Client: What is the target?

Consultant: It is a thioesterase domain-containing protein from Dimargaritaceae, possibly just one domain of it. The site spans helices, strands and loops.

Client: My binder is an antibody Fv, and these are the sequences.

Target: MPLHHVRTVFRRFIRHNGFDAAILAQLAIIEATPGRVVCQVPVQQENTNRLGTAHGGWLATIVDVAGSLSIASYGRDKTGVSVDINTSYLSAAKLGDMLTVDAVCLKLGRNLAFTQVDLKVGEKQVATGRHTKHLGGQPPHPAKPEPSS

Starting design: VH: DVQLQESGPSLVKPSQTLSLTCSVTGDSKSNQSSSWIRKFPGNRLEYMGFVNDVEFAKYNPSLKSRISITRDTSKNQYYLDLNSVTTEDTATYYCANNLGQYWGQGTLVTVSA VL: DIVLTQSPATLSVTPGNSVSLSCRASQSIGLRVHWYQQKSHESPRLLIKYASIRESGIPSRFSGSGSGTDFTLSINSVETEDFGMYFCQQAGPFHSTFGGGTKLEIK

The two are predicted to dock like this:
């Protein structure tokens, strides 16, 4: 069940009660299918820059996290480490707006995953990003020893 | 539209656990963070805490030792457990989405011997 | 905890007149104030979020202003359906507090 699995992975991201929890605890996962996750997150005062619009760094963090969740939607527990994150900022989102986040895993290879994340308020495109992750080829096996032969 | 409805006992004895359920219905499938708020006699409102869609929860510090807010995503339900109640916990209890846009009708819970 | 002090406790007004309700925070909270209306036997209704942003479906006679510590809810030309309790809320990311309320009643 992709939705349940993606929610489990996101719970692990914010359980530590660190950076992700501080800025993304109000993010809700509303849809998940293999390779795609849709989220919603309100723009709160803590997420704004000095102009009262969504902070570019916060939007880039959403690209980071949602891209990772699109990889998890294939049933993966670990989503790898970031190789690059590229975010283009197209329009402002204002305090009190609701962002819709649409994350797609464009390709899931053995070693690399390529994701795209689009952020909107209604029909207005706020940002779009690409997030490439290195999967390590073979996920870690925390409960099992490495295989031989 | 989203509709919320509280359910549970209307009378609880001191020292017991108060347990309430918030049932969410309606057209929206995005089940954002759910909050519990209570209104005491005398019109004082108190925010109790929230739980998000992945069971991350934060609580009012004054209640932290006795409160638990949880959810069951398969049932679209959120739960409040308040341990070791006293008569001072007598209030009308509301569930709401954490943005405050949708509220249940409220349920009066009386704590009395 | 951040204390919100609402004044006056009760405000009597003749329908058609305009009123302002005050909410003062014990420390600066930026724009993190929401305003609710609660009529007898009803649940709270969100009117204004983040000090000045009117919630969808709320009549234009309701407006909010302020920042920092001093906040105001204004009702231009009060209608009979507006009588009831009004609460401000300080909305932190993880915890919030409410003011004690202002009762708006017919004069």
């Amino acid at each position: 069940m992709p939705l349940h699995h993606v929610r489990t992975v996101f719970r692990r991201f914010i359980r530590h009660n660190g950076f992700d929890a501080a800025i993304l605890a109000q993010l809700a996962i509303i849809e998940a299918t293999p390779g795609r996750v849709v989220c919603q997150v309100p723009v709160q005062q803590e997420n704004t820059n000095r102009l009262g619009t969504a902070h570019g760094g916060w939007l880039a963090t959403i690209v980071d996290v949602a891209g990772s969740l699109s990889i998890a939607s294939y049933g993966r527990d670990k989503t790898g480490v970031s190789v690059d994150i590229n975010t283009s900022y197209l329009s402002a989102a204002k305090l009190g707006d609701m962002l819709t986040v649409d994350a797609v895993c464009l390709k899931l290879g053995r070693n690399l995953a390529f994701t795209q994340v689009d952020l909107k308020v209604g029909e207005k495109q706020v940002a779009t990003g690409r997030h490439t992750k290195h999967l390590g080829g073979q996920p870690p096996h925390p409960a099992k020893p490495e295989p031989s032969s | 539209d989203v509709q919320l409805q509280e359910s549970g006992p209307s009378l609880v004895k001191p020292s017991q656990t108060l347990s309430l359920t918030c049932s969410v219905t309606g057209d929206s499938k995005s089940n954002q963070s759910s909050s519990w708020i209570r209104k005491f006699p005398g019109n004082r409102l108190e925010y109790m805490g929230f739980v998000n869609d992945v069971e991350f929860a934060k609580y009012n510090p004054s209640l932290k030792s006795r409160i638990s807010i949880t959810r069951d995503t398969s049932k679209n339900q959120y739960y409040l457990d308040l341990n070791s109640v006293t008569t001072e916990d007598t209030a009308t209890y509301y569930c709401a989405n954490n943005l405050g846009q949708y509220w249940g009708q409220g349920t009066l819970v009386t704590v009395s011997a | 905890d951040i204390v919100l002090t609402q004044s006056p406790a009760t405000l009597s007004v003749t329908p058609g007149n305009s009123v302002s309700l005050s909410c003062r925070a014990s420390q600066s909270i930026g724009l993190r104030v929401h305003w609710y209306q609660q009529k007898s036997h009803e649940s709270p209704r969100l009117l204004i979020k983040y000090a000045s942003i009117r919630e969808s479906g709320i009549p234009s006679r309701f407006s909010g202003s302020g920042s920092g510590t001093d906040f105001t809810l204004s009702i231009n030309s009060v209608e009979t359906e507006d009588f009831g309790m009004y609460f401000c809320q300080q909305a932190g990311p993880f915890h919030s507090t409410f003011g004690g309320g202002t009762k708006l009643e017919i004069k």

Consultant: Every structure and outcome here is a computed prediction, with nothing measured in an assay. Numbering is sequential along each chain; H: and L: mark the binder's heavy and light chains, and unprefixed residues are the target's. Your design is the template until a mutant outperforms it.

Client: What about a mutant with H:asparagine 98 to glutamine and L:isoleucine 53 to methionine?

Consultant: Predicted binding is reduced. H:Asn98 hydrogen-bonds to Gln26, whereas the longer glutamine only rests against it, which may explain the loss. Either residue at L:53 just grazes Leu95.

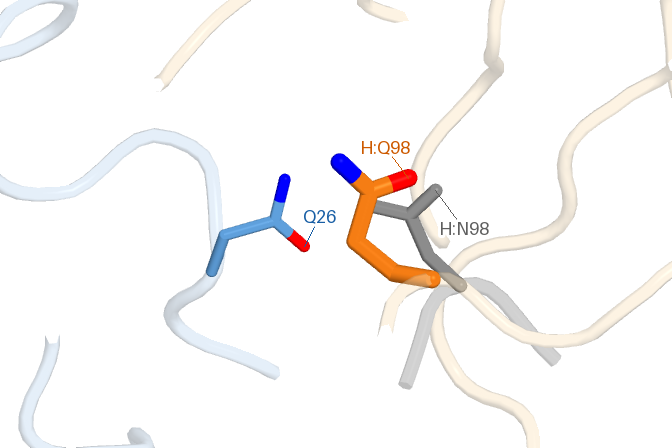
H:asparagine 98 to glutamine beside Gln26, with the old side chain gray, the new orange and the target blue. Each close-up shows one of several predicted models, with close polar atoms joined by dashes; the text goes by what most predictions agree on, which may be fewer bonds.

Client: H:valine 54 to glutamate, with L:phenylalanine 94 to tyrosine?

Consultant: The pair is predicted to be severely damaging, and no reliable complex emerges. In the template, H:Val54 nestles against Arg7, Phe10 and Arg11, while L:Phe94 touches Ala22. Despite the arginines, that spot may prefer a compact, nonpolar side chain.

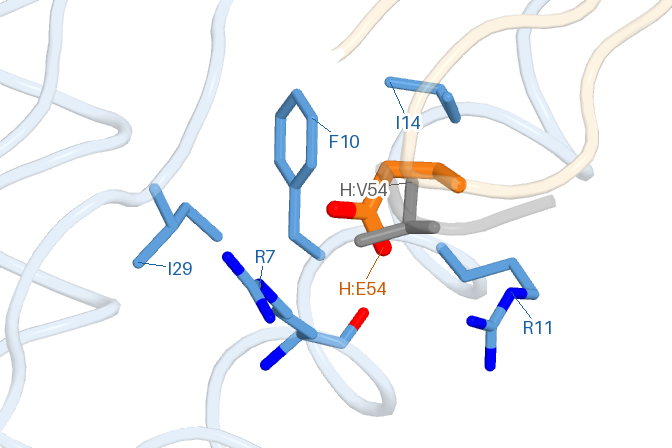
H:valine 54 to glutamate among Arg7, Phe10 and Arg11.

Client: H:phenylalanine 50 to tryptophan, with L:phenylalanine 94 to isoleucine?

Consultant: This mutant comes out ahead in the prediction and becomes the template. The larger ring lies against Gln26, which phenylalanine hardly reached, and H:Phe56 picks up Arg15. L:Ile94 gives up the Ala22 contact. A closer fit at Gln26 may help, though neither substitution is tested alone.

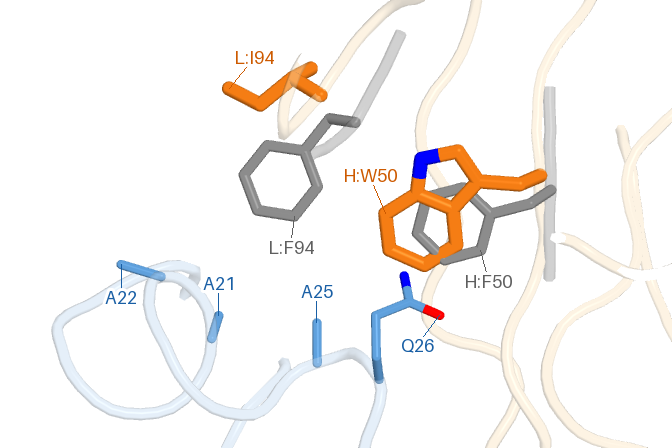
H:phenylalanine 50 to tryptophan and L:phenylalanine 94 to isoleucine near Ala22 and Gln26.

Client: L:arginine 32 to histidine, with L:tyrosine 50 to phenylalanine?

Consultant: Predicted binding is greatly reduced, with no dependable placement of the antibody. L:Arg32 ordinarily touches Gln45 and forms a salt bridge with Glu46, while L:Tyr50 covers Leu95 and Gly96. Losing arginine's reach and charge could be responsible, as could losing the hydroxyl.

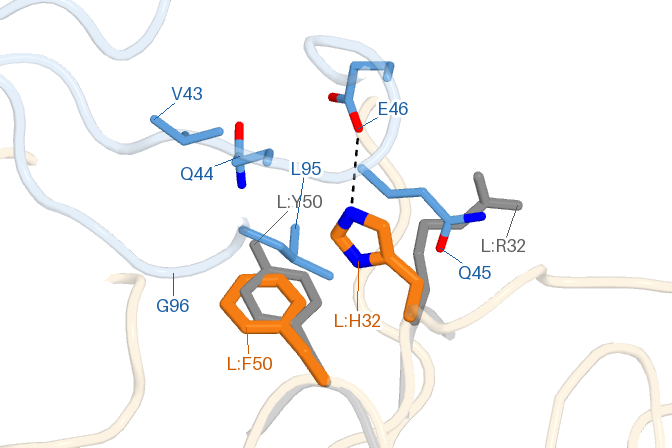
L:arginine 32 to histidine and L:tyrosine 50 to phenylalanine near Gln45, Glu46, Leu95 and Gly96.

Client: H:phenylalanine 56 to tyrosine, with L:tyrosine 50 to leucine?

Consultant: We expect a much weaker binder. H:Tyr56 keeps Ile14, Ala21 and Ala25 and hydrogen-bonds to Asn17, but loses Arg15. L:Leu50 holds Leu95 without Gly96, perhaps lacking a ring's breadth. The salt bridge from H:Lys29 to Glu31 also disappears.

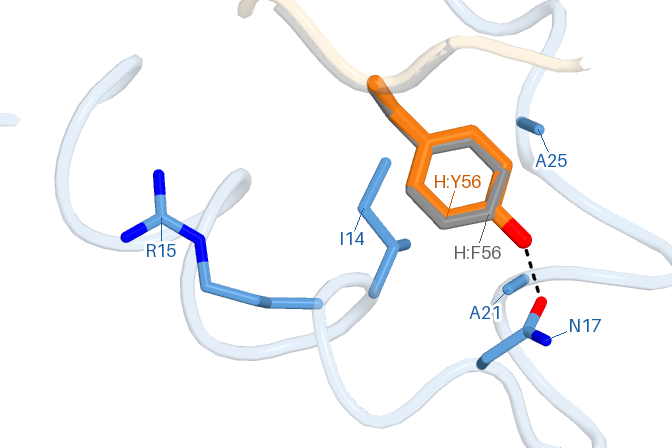
H:phenylalanine 56 to tyrosine near Ile14, Arg15 and Asn17.

Client: H:phenylalanine 56 to valine, with L:arginine 32 to threonine?

Consultant: These substitutions are predicted to be damaging. Of the patch under phenylalanine, valine reaches only Ile14. Threonine loses the Glu46 salt bridge and scarcely meets Gln45, and H:Lys58 loses its hydrogen bond to Asn17. Both replacements seem too short.

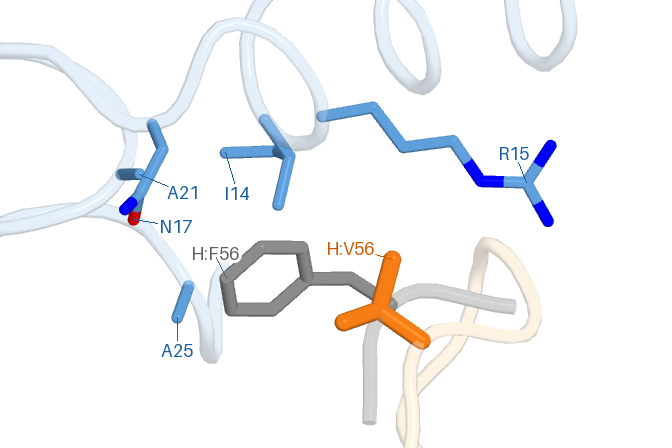
H:phenylalanine 56 to valine near Ile14, Ala21 and Ala25.

Client: H:leucine 99 to tyrosine, with L:isoleucine 29 to proline?

Consultant: That falls far behind in the prediction. Tyrosine keeps leucine's contact with Pro42 and adds Met98, while L:29 still only brushes Gln45. The contacts don't explain the drop; proline might strain its loop.

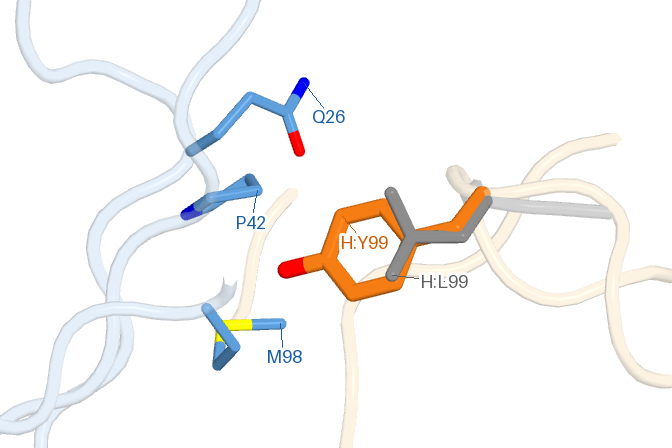
H:leucine 99 to tyrosine beside Pro42 and Met98.

Client: H:serine 33 to histidine, with H:phenylalanine 56 to tyrosine?

Consultant: Predicted binding is reduced. Histidine keeps serine's hydrogen bond to Gln26 and presses against that residue. Tyrosine retains phenylalanine's contacts and hydrogen-bonds to Asn17. Nothing in these contacts accounts for the loss.

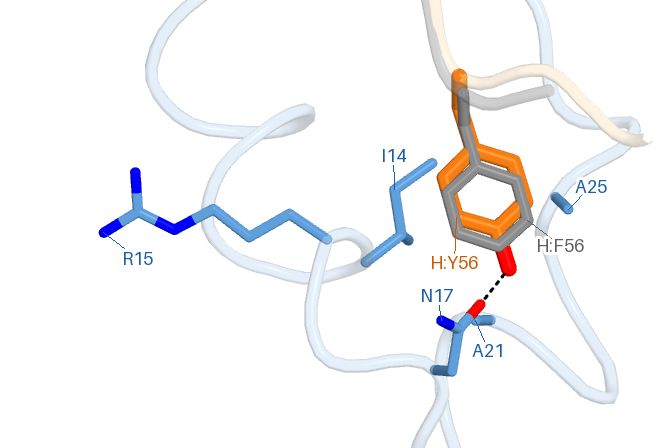
H:phenylalanine 56 to tyrosine near Asn17, Ala21 and Ala25.

Client: H:lysine 29 to glutamine, with H:phenylalanine 56 to lysine?

Consultant: A far weaker binder is expected, and its position on the target is uncertain. H:Lys29 lies against Ile30 and pairs with Glu31, a salt bridge glutamine cannot make. Lysine at H:56 would bring charge to a largely nonpolar patch near Arg15. Either could hurt.

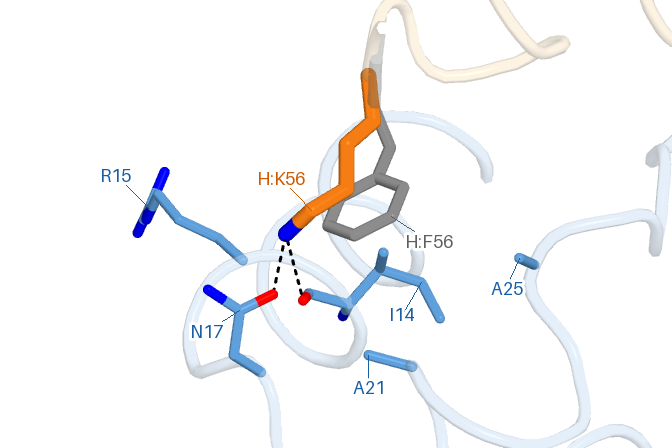
H:phenylalanine 56 to lysine near Ile14, Arg15 and Ala21.

Client: H:serine 28 to proline, with H:serine 33 to histidine?

Consultant: The prediction puts this mutant behind. Neither residue at H:28 has a lasting target contact. Histidine hydrogen-bonds to Gln26 and now to its backbone too, but H:Phe56 loses Arg15. The bulkier ring may shift the fit, though proline could also matter.

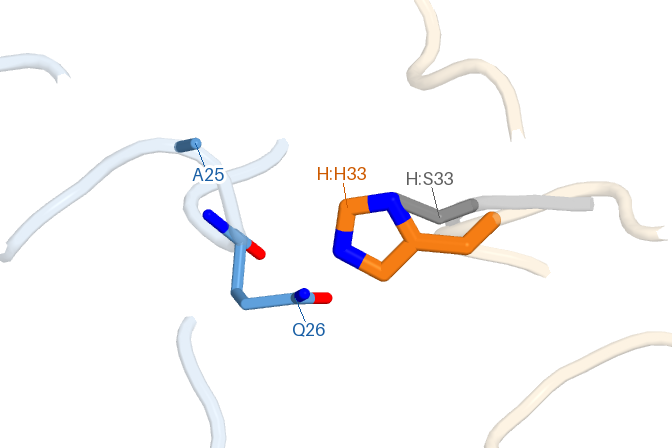
H:serine 33 to histidine beside Ala25 and Gln26.

Client: H:asparagine 98 to proline, with L:leucine 31 to phenylalanine?

Consultant: Predicted binding is sharply reduced. Proline cannot supply asparagine's hydrogen bond to Gln26. L:Phe31 keeps the backbone hydrogen bond to Gln45 but loses Leu95. Elsewhere, H:Glu55 parts from Arg11 and H:Phe56 from Arg15, and new contacts with Ile30 and Leu95 apparently don't compensate.

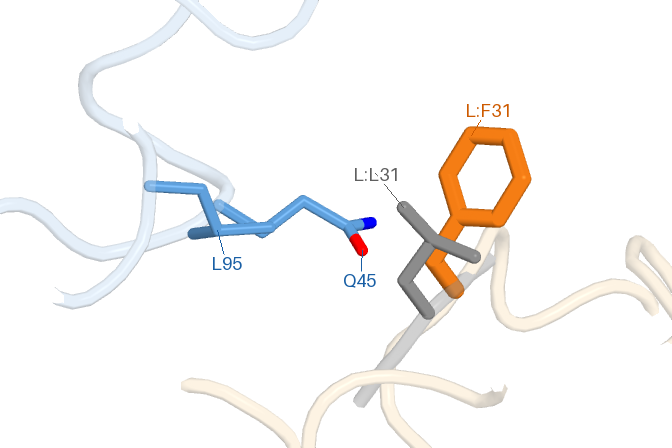
L:leucine 31 to phenylalanine near Gln45 and Leu95.

Client: H:asparagine 98 to tyrosine, with L:proline 93 to arginine?

Consultant: The combination is predicted to be advantageous, so it is the new template. Tyrosine trades the Gln26 hydrogen bond for ring contact and extends to Gln44, hydrogen-bonding there. L:Arg93 touches Glu46 as proline did, without a salt bridge. Reaching Gln44 plausibly outweighs losing the H:Phe56 contact with Arg15 and the H:Lys58 bond to Asn17, though arginine may contribute.

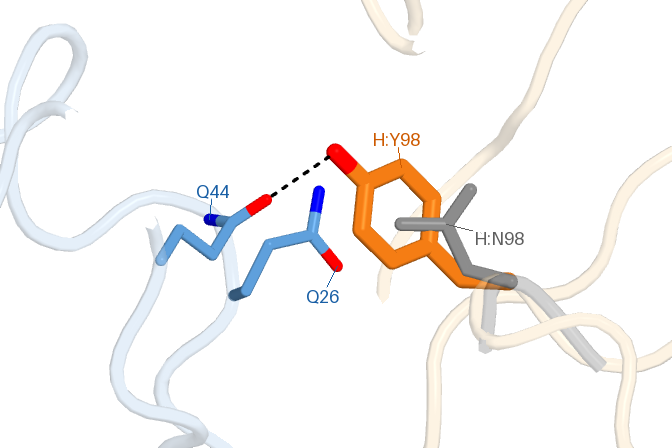
H:asparagine 98 to tyrosine beside Gln26 and Gln44.

Client: H:valine 54 to glutamine, with H:tyrosine 98 to glutamine?

Consultant: This is predicted to be highly damaging. H:Gln54 gains a hydrogen bond to Leu27's backbone but loses Arg7 and the backbone bond to Arg11. H:Gln98 hydrogen-bonds to Gln26 but misses Gln44, and H:Leu99 leaves Pro42. The new bonds seem poor substitutes for the previous fit.

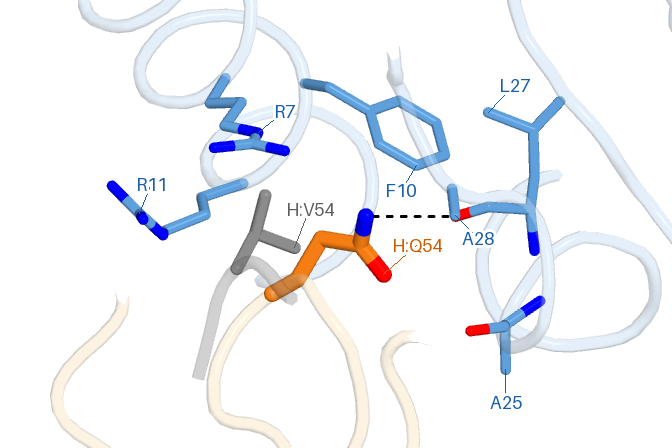
H:valine 54 to glutamine near Arg7, Phe10, Arg11 and Leu27.

Client: H:asparagine 31 to tyrosine, with L:tyrosine 50 to tryptophan?

Consultant: Predicted binding is essentially unchanged, and the template stays. H:Tyr31 loses asparagine's hydrogen bond to Arg7 and its contact with Ile30, merely skimming Ala28. L:Trp50 keeps Leu95 and exchanges Gly96 for Gln44 and Gln45. Gain and loss may cancel.

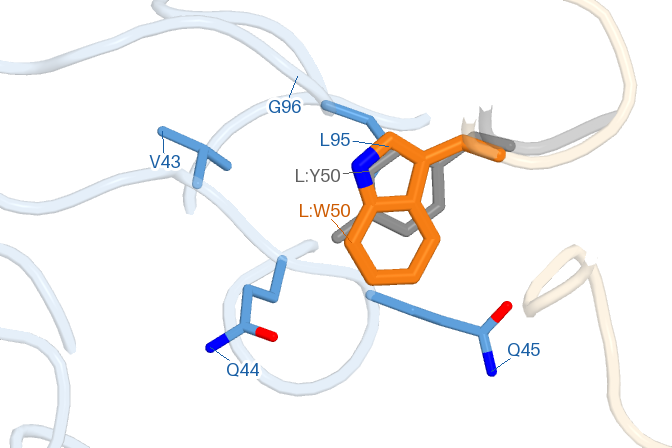
L:tyrosine 50 to tryptophan near Gln44, Gln45 and Leu95.

Client: H:serine 33 to histidine, with H:tyrosine 98 to asparagine?

Consultant: It comes out far behind in the prediction. Histidine now hydrogen-bonds to the backbone of Ala25 and Gln26. Asparagine bonds to Gln26, and H:Lys58 regains Asn17, but Gln44 is lost, a plausible cost.

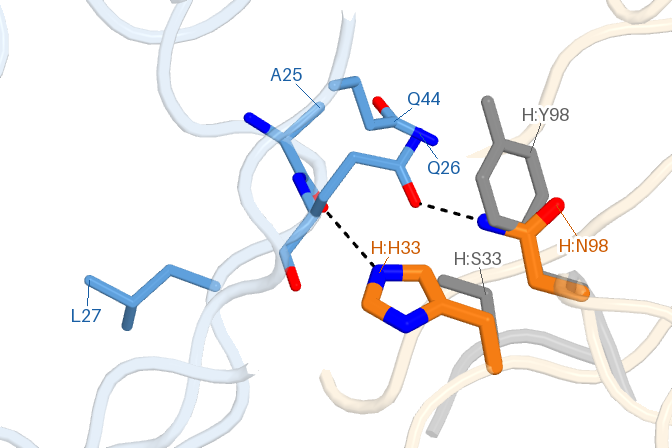
H:serine 33 to histidine and H:tyrosine 98 to asparagine near Ala25, Gln26 and Gln44.

Client: H:asparagine 31 to glycine, with H:tyrosine 98 to asparagine?

Consultant: It is expected to be a weaker binder. Glycine has no side chain to hold Arg7 or Ile30, and H:Asn98 again falls short of Gln44. Both losses may count, despite H:Lys58 recovering Asn17.

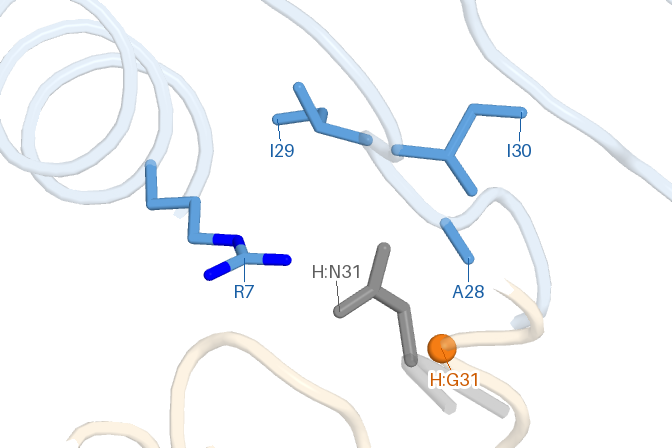
H:asparagine 31 to glycine near Arg7, Ala28 and Ile30.

Client: Which design is best overall?

Consultant: The template carrying H:Trp50, H:Tyr98, L:Arg93 and L:Ile94. Its predicted binding is improved over the start, with a confidently modelled interface.

Final design: VH: DVQLQESGPSLVKPSQTLSLTCSVTGDSKSNQSSSWIRKFPGNRLEYMGWVNDVEFAKYNPSLKSRISITRDTSKNQYYLDLNSVTTEDTATYYCANYLGQYWGQGTLVTVSA VL: DIVLTQSPATLSVTPGNSVSLSCRASQSIGLRVHWYQQKSHESPRLLIKYASIRESGIPSRFSGSGSGTDFTLSINSVETEDFGMYFCQQAGRIHSTFGGGTKLEIK

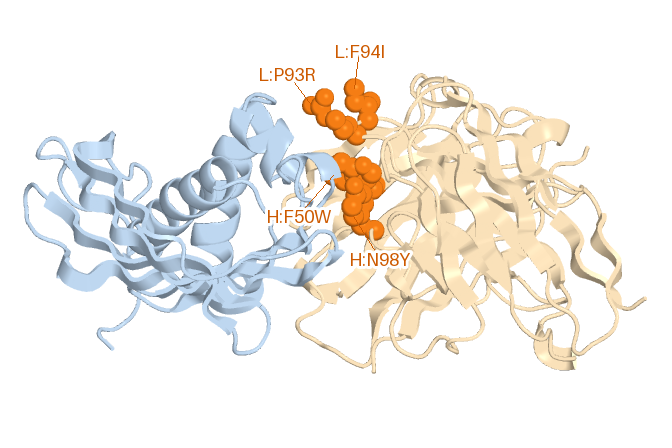
The final complex, with the target pale blue, the binder pale orange and side chains differing from the start as orange spheres.

Client: What does this target want from a binder?

Consultant: Since the substitutions come in pairs, single positions are judged by inference. The predictions favor compact, nonpolar H:Val54 against Phe10 and Arg11, phenylalanine at H:56 over Ile14, Ala21 and Ala25, and H:Asp53 paired with Arg7, where H:Asn31 adds a hydrogen bond. Around Gln26 they favor small H:Ser33 and a tyrosine at H:98 long enough to reach Gln44, with H:Leu99 on Pro42. Near Gln45 and Leu95 they favor L:Leu31, long L:Arg32 and tyrosine or tryptophan at L:50.

They disfavor mutants with histidine at H:33, longer polar residues at H:54, any tested replacement at H:56, or shorter side chains at L:32 or H:98. Extra hydrogen bonds alone do not reliably improve predicted binding.